The target is a BrnT family toxin from Pseudomonadota.

Target sequence: MEIEFDSDKRDKTLTERGMDFARAGEVFAGRHFTAEDTREDYSEPRHITVGKLDGRMVVMVWTPRGEARRIISMRKANEREQARYAHRLD

Starting minibinder sequence: MEELGKKLKKNPKLFKKLEKAYDIMDENGFLNPVNKKDYKKARKVIEDIFEELMGESYKSSEYHSDDPYYDADQLIKAVEKLKQ

Backbone model:
């Protein structure tokens, strides 16, 4: 699986949140689930994946790019999300 | 986020408005969307509150994470920490 991202956005997210888009493959390789992101009327498909990185629950937004996945955002799950989704990652 | 939390603590009506919008977004999240119109309205409320507190555009700010739900969560926690 090939991972793409905007390099400036990746650097900012890594610096400000300690989340590295380049490690998204590790999230997809572990226990995870994906839903379509229908929160907005996006011009292209967006997906939300909930999984783990370094044992912590993370939330990623991404979009398909051929055989690659372009990472749009990555953040830690908050306490409500962790409680709500923990059993889905058992 | 501490600076915005200090400003928001001084405005209880605005803080309550933020909490309501945050709860609506949480209830209408990506896995259990109940009402997309309510989600969009709540998101705008959160964005407007951030812009009011900052005096500048939310999308160009250092607080913009592309996820107003998460940003609101962090701001609420900042206010709660100041009340302890």
């Amino acid at each position: 699986m090939e991972i793409e991202f905007d390099s400036d956005k990746r650097d900012k997210t890594l610096t400000e949140r300690g989340m590295d888009f380049a490690r998204a493959g590790e999230v997809f390789a572990g226990r995870h689930f994906t839903a379509e992101d229908t929160r907005e009327d996006y011009s292209e498909p967006r997906h939300i994946t909930v999984g783990k990185l370094d044992g912590r629950m993370v939330v990623m937004v991404w979009t398909p790019r051929g055989e690659a996945r372009r990472i749009i955002s990555m953040r830690k799950a908050n306490e409500r999300e962790q409680a709500r989704y923990a059993h889905r990652l058992d | 986020m501490e600076e915005l939390g200090k400003k928001l603590k001084k405005n209880p009506k605005l803080f309550k408005k933020l909490e309501k919008a945050y709860d609506i977004m949480d209830e209408n999240g990506f896995l259990n969307p109940v009402n997309k119109k309510d989600y969009k309205k709540a998101r705008k409320v959160i964005e407007d509150i951030f812009e009011e507190l900052m005096g500048e555009s939310y999308k160009s700010s250092e607080y913009h994470s592309d996820d107003p739900y998460y940003d609101a969560d962090q701001l609420i926690k900042a206010v709660e920490k100041l009340k302890q």

All structures and effects on binding described here were predicted by computation, not measured in a laboratory.

## Mutant 1

Asn32Leu, Glu62Asn and His64Asn together were predicted to stabilize the complex relative to the starting design. Binder loop residue Asn32 had no steady partner, whereas leucine lay against target Arg84, plausibly using the nonpolar part of that side chain. Binder loop positions 62 and 64 still only grazed the target. All three mutations were carried forward.

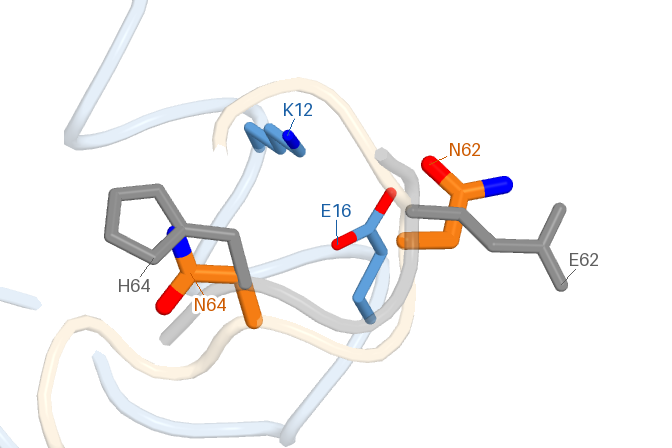
Glu62Asn and His64Asn near target Lys12 and Glu16, with old side chains gray, new ones orange and target residues blue. These views use one predicted model apiece and draw its polar contacts as dashes; the description keeps to bonds found in a majority of the models.

## Mutant 2

Adding the loop mutations Phe30Pro, Leu31Gly and Ser61Ile was predicted to stabilize the complex further. Proline lost phenylalanine's contact with target Arg39 but covered a hydrophobic patch of target Phe33, Ile48, Val50 and Tyr85, with a backbone hydrogen bond to Tyr85. Binder Gly31 gave up leucine's contacts with that patch, and binder Ile61 found no steady partner. This became the best design so far.

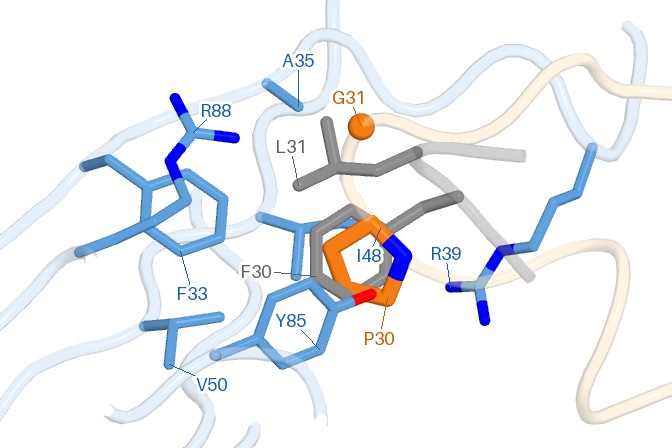
Phe30Pro and Leu31Gly with target Phe33, Ile48, Val50 and Tyr85.

## Mutant 3

Glu27Lys, Tyr39Phe and Tyr70Gly were predicted to destabilize the complex greatly and were dropped. Binder position 27 remained out of contact, and position 39 kept its partners, target Arg39 and Glu40. The likeliest cost lay in the binder's fourth helix, where glycine, a poor helix former, replaced a ring that had rested against target Arg75 and Asn78.

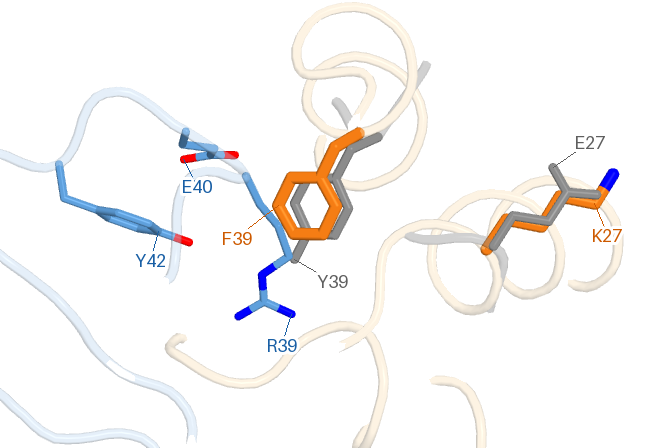
Tyr39Phe and Glu27Lys, shown with target Arg39, Glu40 and Tyr42.

## Mutant 4

The combination of Gly29Ser, Leu32Asn and Tyr39Phe was predicted to destabilize the complex and was not kept. Binder Ser29 hydrogen-bonded to target Arg84, but leucine's contact with that arginine vanished, and binder Pro30 lost much of its hydrophobic patch. The new polar bond apparently did not repay the lost packing.

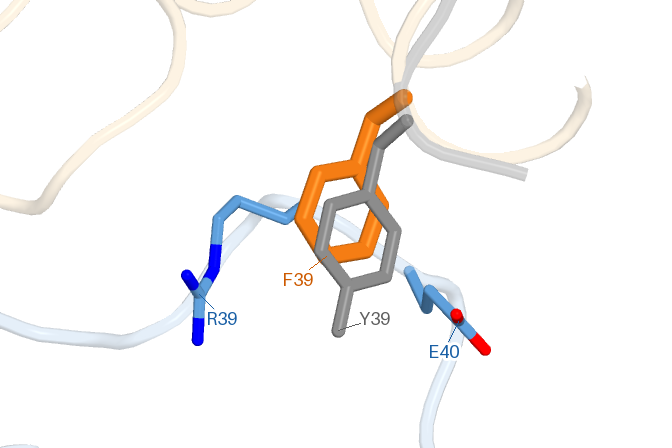
Tyr39Phe beside target Arg39 and Glu40.

## Mutant 5

Paired with Ser65Pro, Tyr39Phe was predicted to destabilize the complex, and the pair was discarded. The proline, in the binder's fourth helix, reached target Glu40 and Tyr42 as the binder shifted position. Binder Phe39 lost target Glu40, while binder Asp66 moved its salt bridge from target Lys9 to Arg39. These trades offered no clear explanation.

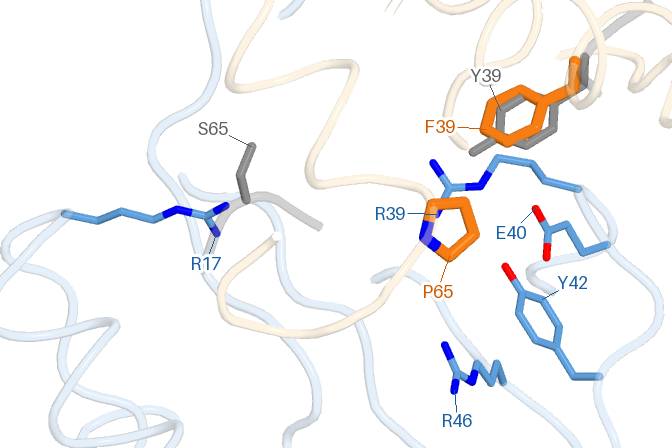
Tyr39Phe and Ser65Pro with target Arg39, Glu40 and Tyr42.

## Mutant 6

Pro30Tyr, Asn64Gln and Asp73Leu were predicted to destabilize the complex severely and were left behind. The mutant could not be placed reliably on the target, so its contacts were unknown. The replaced residues had occupied the hydrophobic patch and hydrogen-bonded to target Thr13 and Asn78, respectively.

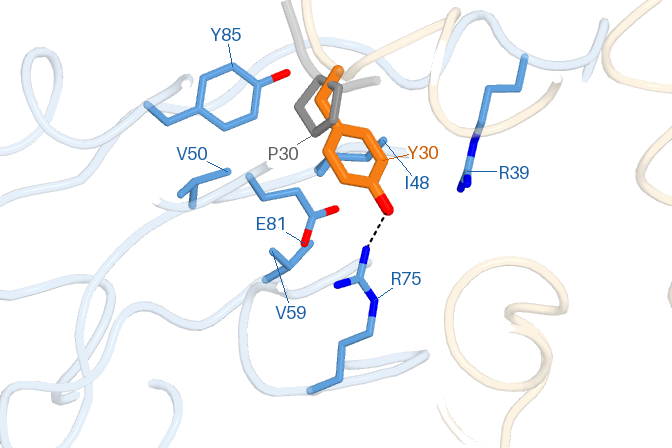
Pro30Tyr shown with target Ile48, Val50 and Tyr85.

## Mutant 7

Together, Pro30Phe, Tyr39Arg and Asn64His were predicted to destabilize the complex, and none was retained. Phenylalanine preserved proline's contacts, but the new arginine in the binder's third helix sat close to the target's own Arg39, suggesting charge repulsion. Binder His64 also exchanged a hydrogen bond to target Thr13 for one to Glu16.

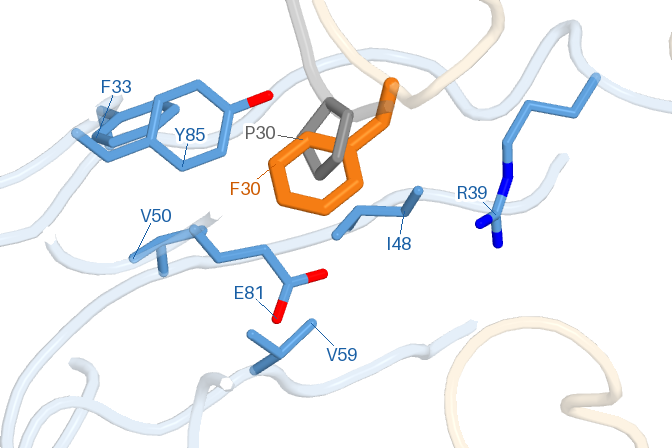
Pro30Phe among target Phe33, Arg39, Ile48, Val50 and Tyr85.

## Mutant 8

Tyr63Gly with Tyr70Gly was predicted to destabilize the complex strongly, and both were dropped. Binder Tyr63 had leaned on target Lys12, and binder Tyr70 on target Arg75 and Asn78; the glycines kept little of this. As in mutant 3, neighboring binder Tyr69 stopped packing against target Asn78, suggesting that the ring at 70 also supported nearby contacts.

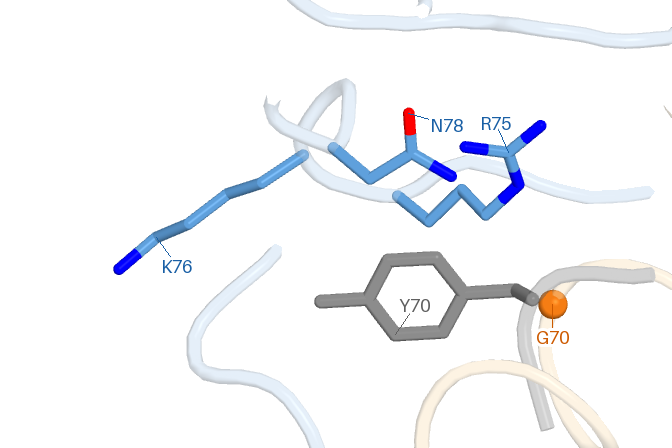
Tyr70Gly beside target Arg75, Lys76 and Asn78.

## Mutant 9

For Pro30Ile, Ser65Tyr and Asp73Leu, the prediction was a greatly destabilized complex, leaving the best design so far unchanged. The binder shifted, and its Tyr65 met target Arg39, Glu40 and Tyr42. However, isoleucine held only Ile48 of the target's hydrophobic patch, and leucine could not reproduce aspartate's hydrogen bond to target Asn78. These losses probably outweighed the gain.

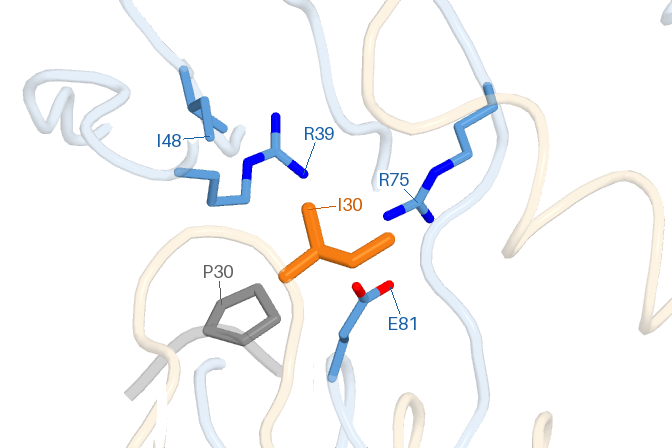
Pro30Ile near target Arg39 and Ile48, with the old binder superimposed on the new pose.

## Mutant 10

Lys36Arg, Tyr39Glu and Asp73Val were predicted to destabilize the complex sharply and were rejected. No dependable bound arrangement emerged to show why. Previously, binder Lys36 had formed a salt bridge with target Asp41, binder Tyr39 had lain against target Arg39 and Glu40, and binder Asp73 had bonded to target Asn78.

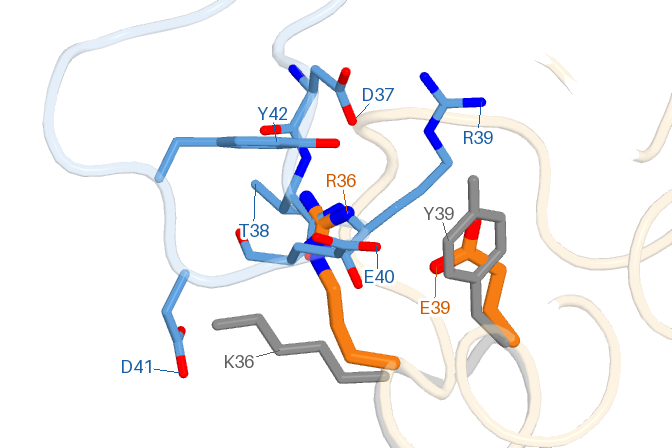
Lys36Arg and Tyr39Glu superimposed on the earlier design's pose, near target Thr38, Arg39, Glu40 and Asp41.

## Mutant 11

Tyr39Phe combined with Pro68Thr was predicted to stabilize the complex, and both were carried forward. Binder Phe39 kept tyrosine's partners, and binder position 68 had no steady contact before or after. The binder shifted, however, bringing its Ile61 against target Lys12, Thr13 and Glu16, while its Tyr63 left Lys12. Removing proline may have let the fourth helix settle differently, although neither mutation was tested alone.

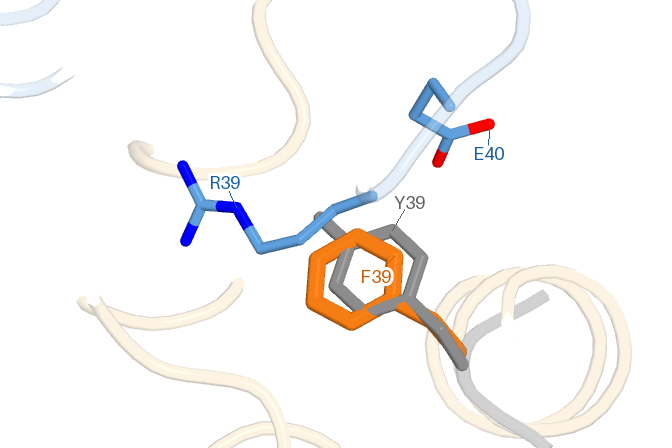
Tyr39Phe next to target Arg39 and Glu40.

## Mutant 12

Against the new best design so far, Gly5Ala, Asn62Gly and Asn64His were predicted to destabilize the complex greatly and were not kept. Binder position 5 lay outside the interface. Binder His64 added contacts with target Tyr42 and Val61, but Gly62 lost asparagine's hydrogen bond to target Thr13, and binder Ser65 lost its own to target Glu40. Those polar links may have mattered more than the added packing.

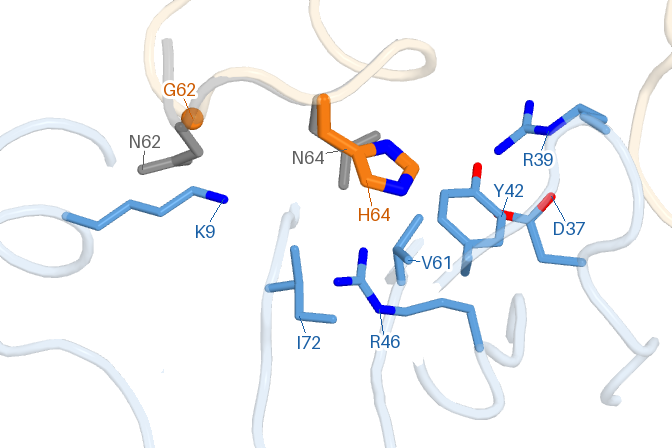
Asn64His and Asn62Gly with target Lys9, Tyr42, Val61 and Ile72.

## Mutant 13

Introducing Asp26Tyr, Pro30Trp and Phe39Tyr was predicted to destabilize the complex strongly, and the mutant was discarded. Tryptophan still covered the hydrophobic patch, and binder Tyr39 added a hydrogen bond to target Arg39. In the binder's second helix, Tyr26 touched target Arg80 and Arg84 but lacked aspartate's salt bridges to them. The missing charge was a plausible cause, as was the loss of contacts from binder Ile61.

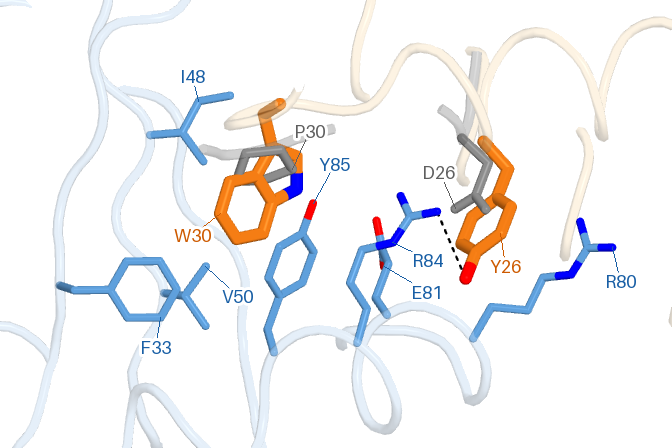
Pro30Trp and Asp26Tyr with target Phe33, Arg80, Arg84 and Tyr85.

## Mutant 14

Tyr22His, Asp67Glu and Tyr69Gln were predicted to destabilize the complex by a wide margin and were dropped. Binder Glu67 preserved the salt bridge to target Arg17, so the tyrosines seemed the likelier loss. Histidine gave up a hydrogen bond to target Asn78 and contact with Arg80. Glutamine bonded to target Glu81 but no longer engaged Arg75 or Asn78.

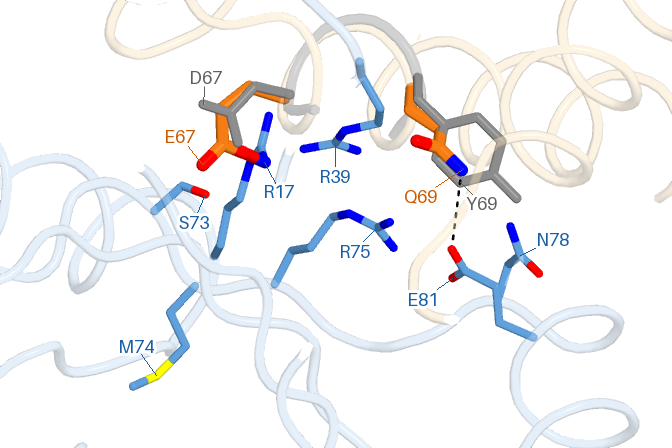
Tyr69Gln and Asp67Glu with target Arg17, Arg75, Asn78 and Glu81.

## Mutant 15

With Gly29Met, Tyr70Glu and Asp73His, the complex was predicted to be heavily destabilized, and none was kept. Binder Glu70 still touched target Arg17 and Arg75, and binder His73 still touched target Asn78. Methionine only brushed the target, while adjacent binder Pro30 lost target Phe33 and Val50. Serine had accompanied a similar loss in mutant 4, hinting that this loop's shape depended on glycine.

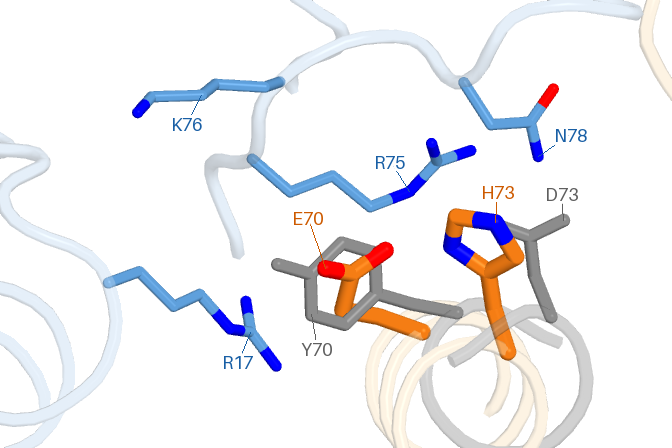
Tyr70Glu and Asp73His near target Arg17, Arg75 and Asn78.

## Mutant 16

Pro30Ser, Leu32Phe and Asp73Glu were predicted to destabilize the complex greatly and were not carried forward. The polar serine bonded to target Glu81 and left Phe33, Ile48 and Val50. Binder Phe32 met target Phe33, Ala35 and Tyr85 instead of Arg84, apparently an incomplete repair of the patch. Binder Glu73 scarcely reached target Asn78.

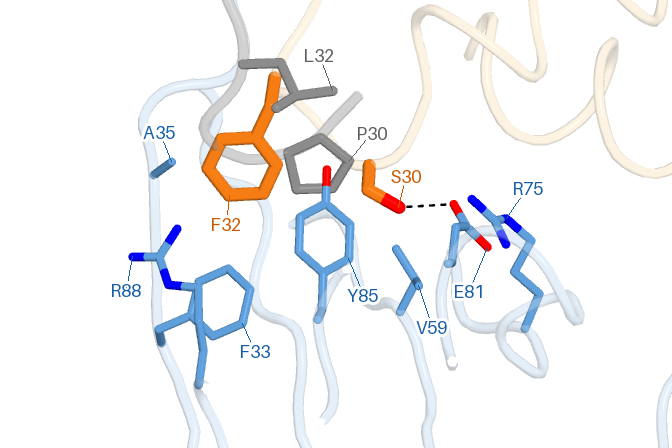
Pro30Ser and Leu32Phe with target Phe33, Ala35, Glu81 and Tyr85.

## What the predictions favor

Mutant 11 was the best overall, with a confidently modelled interface and a complex predicted to be far more stable than the starting one. It carried Phe30Pro, Leu31Gly, Asn32Leu, Tyr39Phe, Ser61Ile, Glu62Asn, His64Asn and Pro68Thr.

Final sequence: MEELGKKLKKNPKLFKKLEKAYDIMDENGPGLPVNKKDFKKARKVIEDIFEELMGESYKSINYNSDDTYYDADQLIKAVEKLKQ

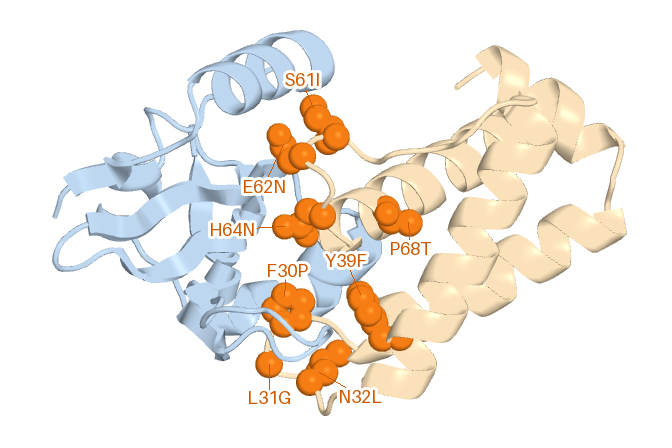
The final complex, with the target pale blue, the binder pale orange and side chains that differ from the start as orange spheres.

Because mutations always came in groups, preferences at single positions remain inferences. For the target's patch of Phe33, Ile48, Val50 and Tyr85, the predictions favored a compact, nonpolar proline at binder position 30, flanked by glycines, with binder Leu32 against target Arg84.

The target's arginines favored acids and aromatic rings. Binder Asp23 and Asp26 paired with target Arg80, and Asp26 also with Arg84; binder Asp66 paired with target Arg39 and Arg75, and binder Asp67 with target Arg17. Binder Tyr22, Phe39, Tyr69 and Tyr70 each lay against arginine. The target's acidic Glu40 and Asp41 took the opposite charge, from binder Arg43 and Lys36. Binder Ile61 and Asn62 supplied packing and a hydrogen bond around target Thr13, and binder Asp73 sat against target Asn78.

The predictions disfavored designs that replaced binder Gly29, Pro30 or Asp73, stripped the interface rings, neutralized binder Asp26, or put a positive charge at binder position 39. Extra contacts from bulkier side chains generally did not compensate when established salt bridges, hydrogen bonds or hydrophobic packing were lost.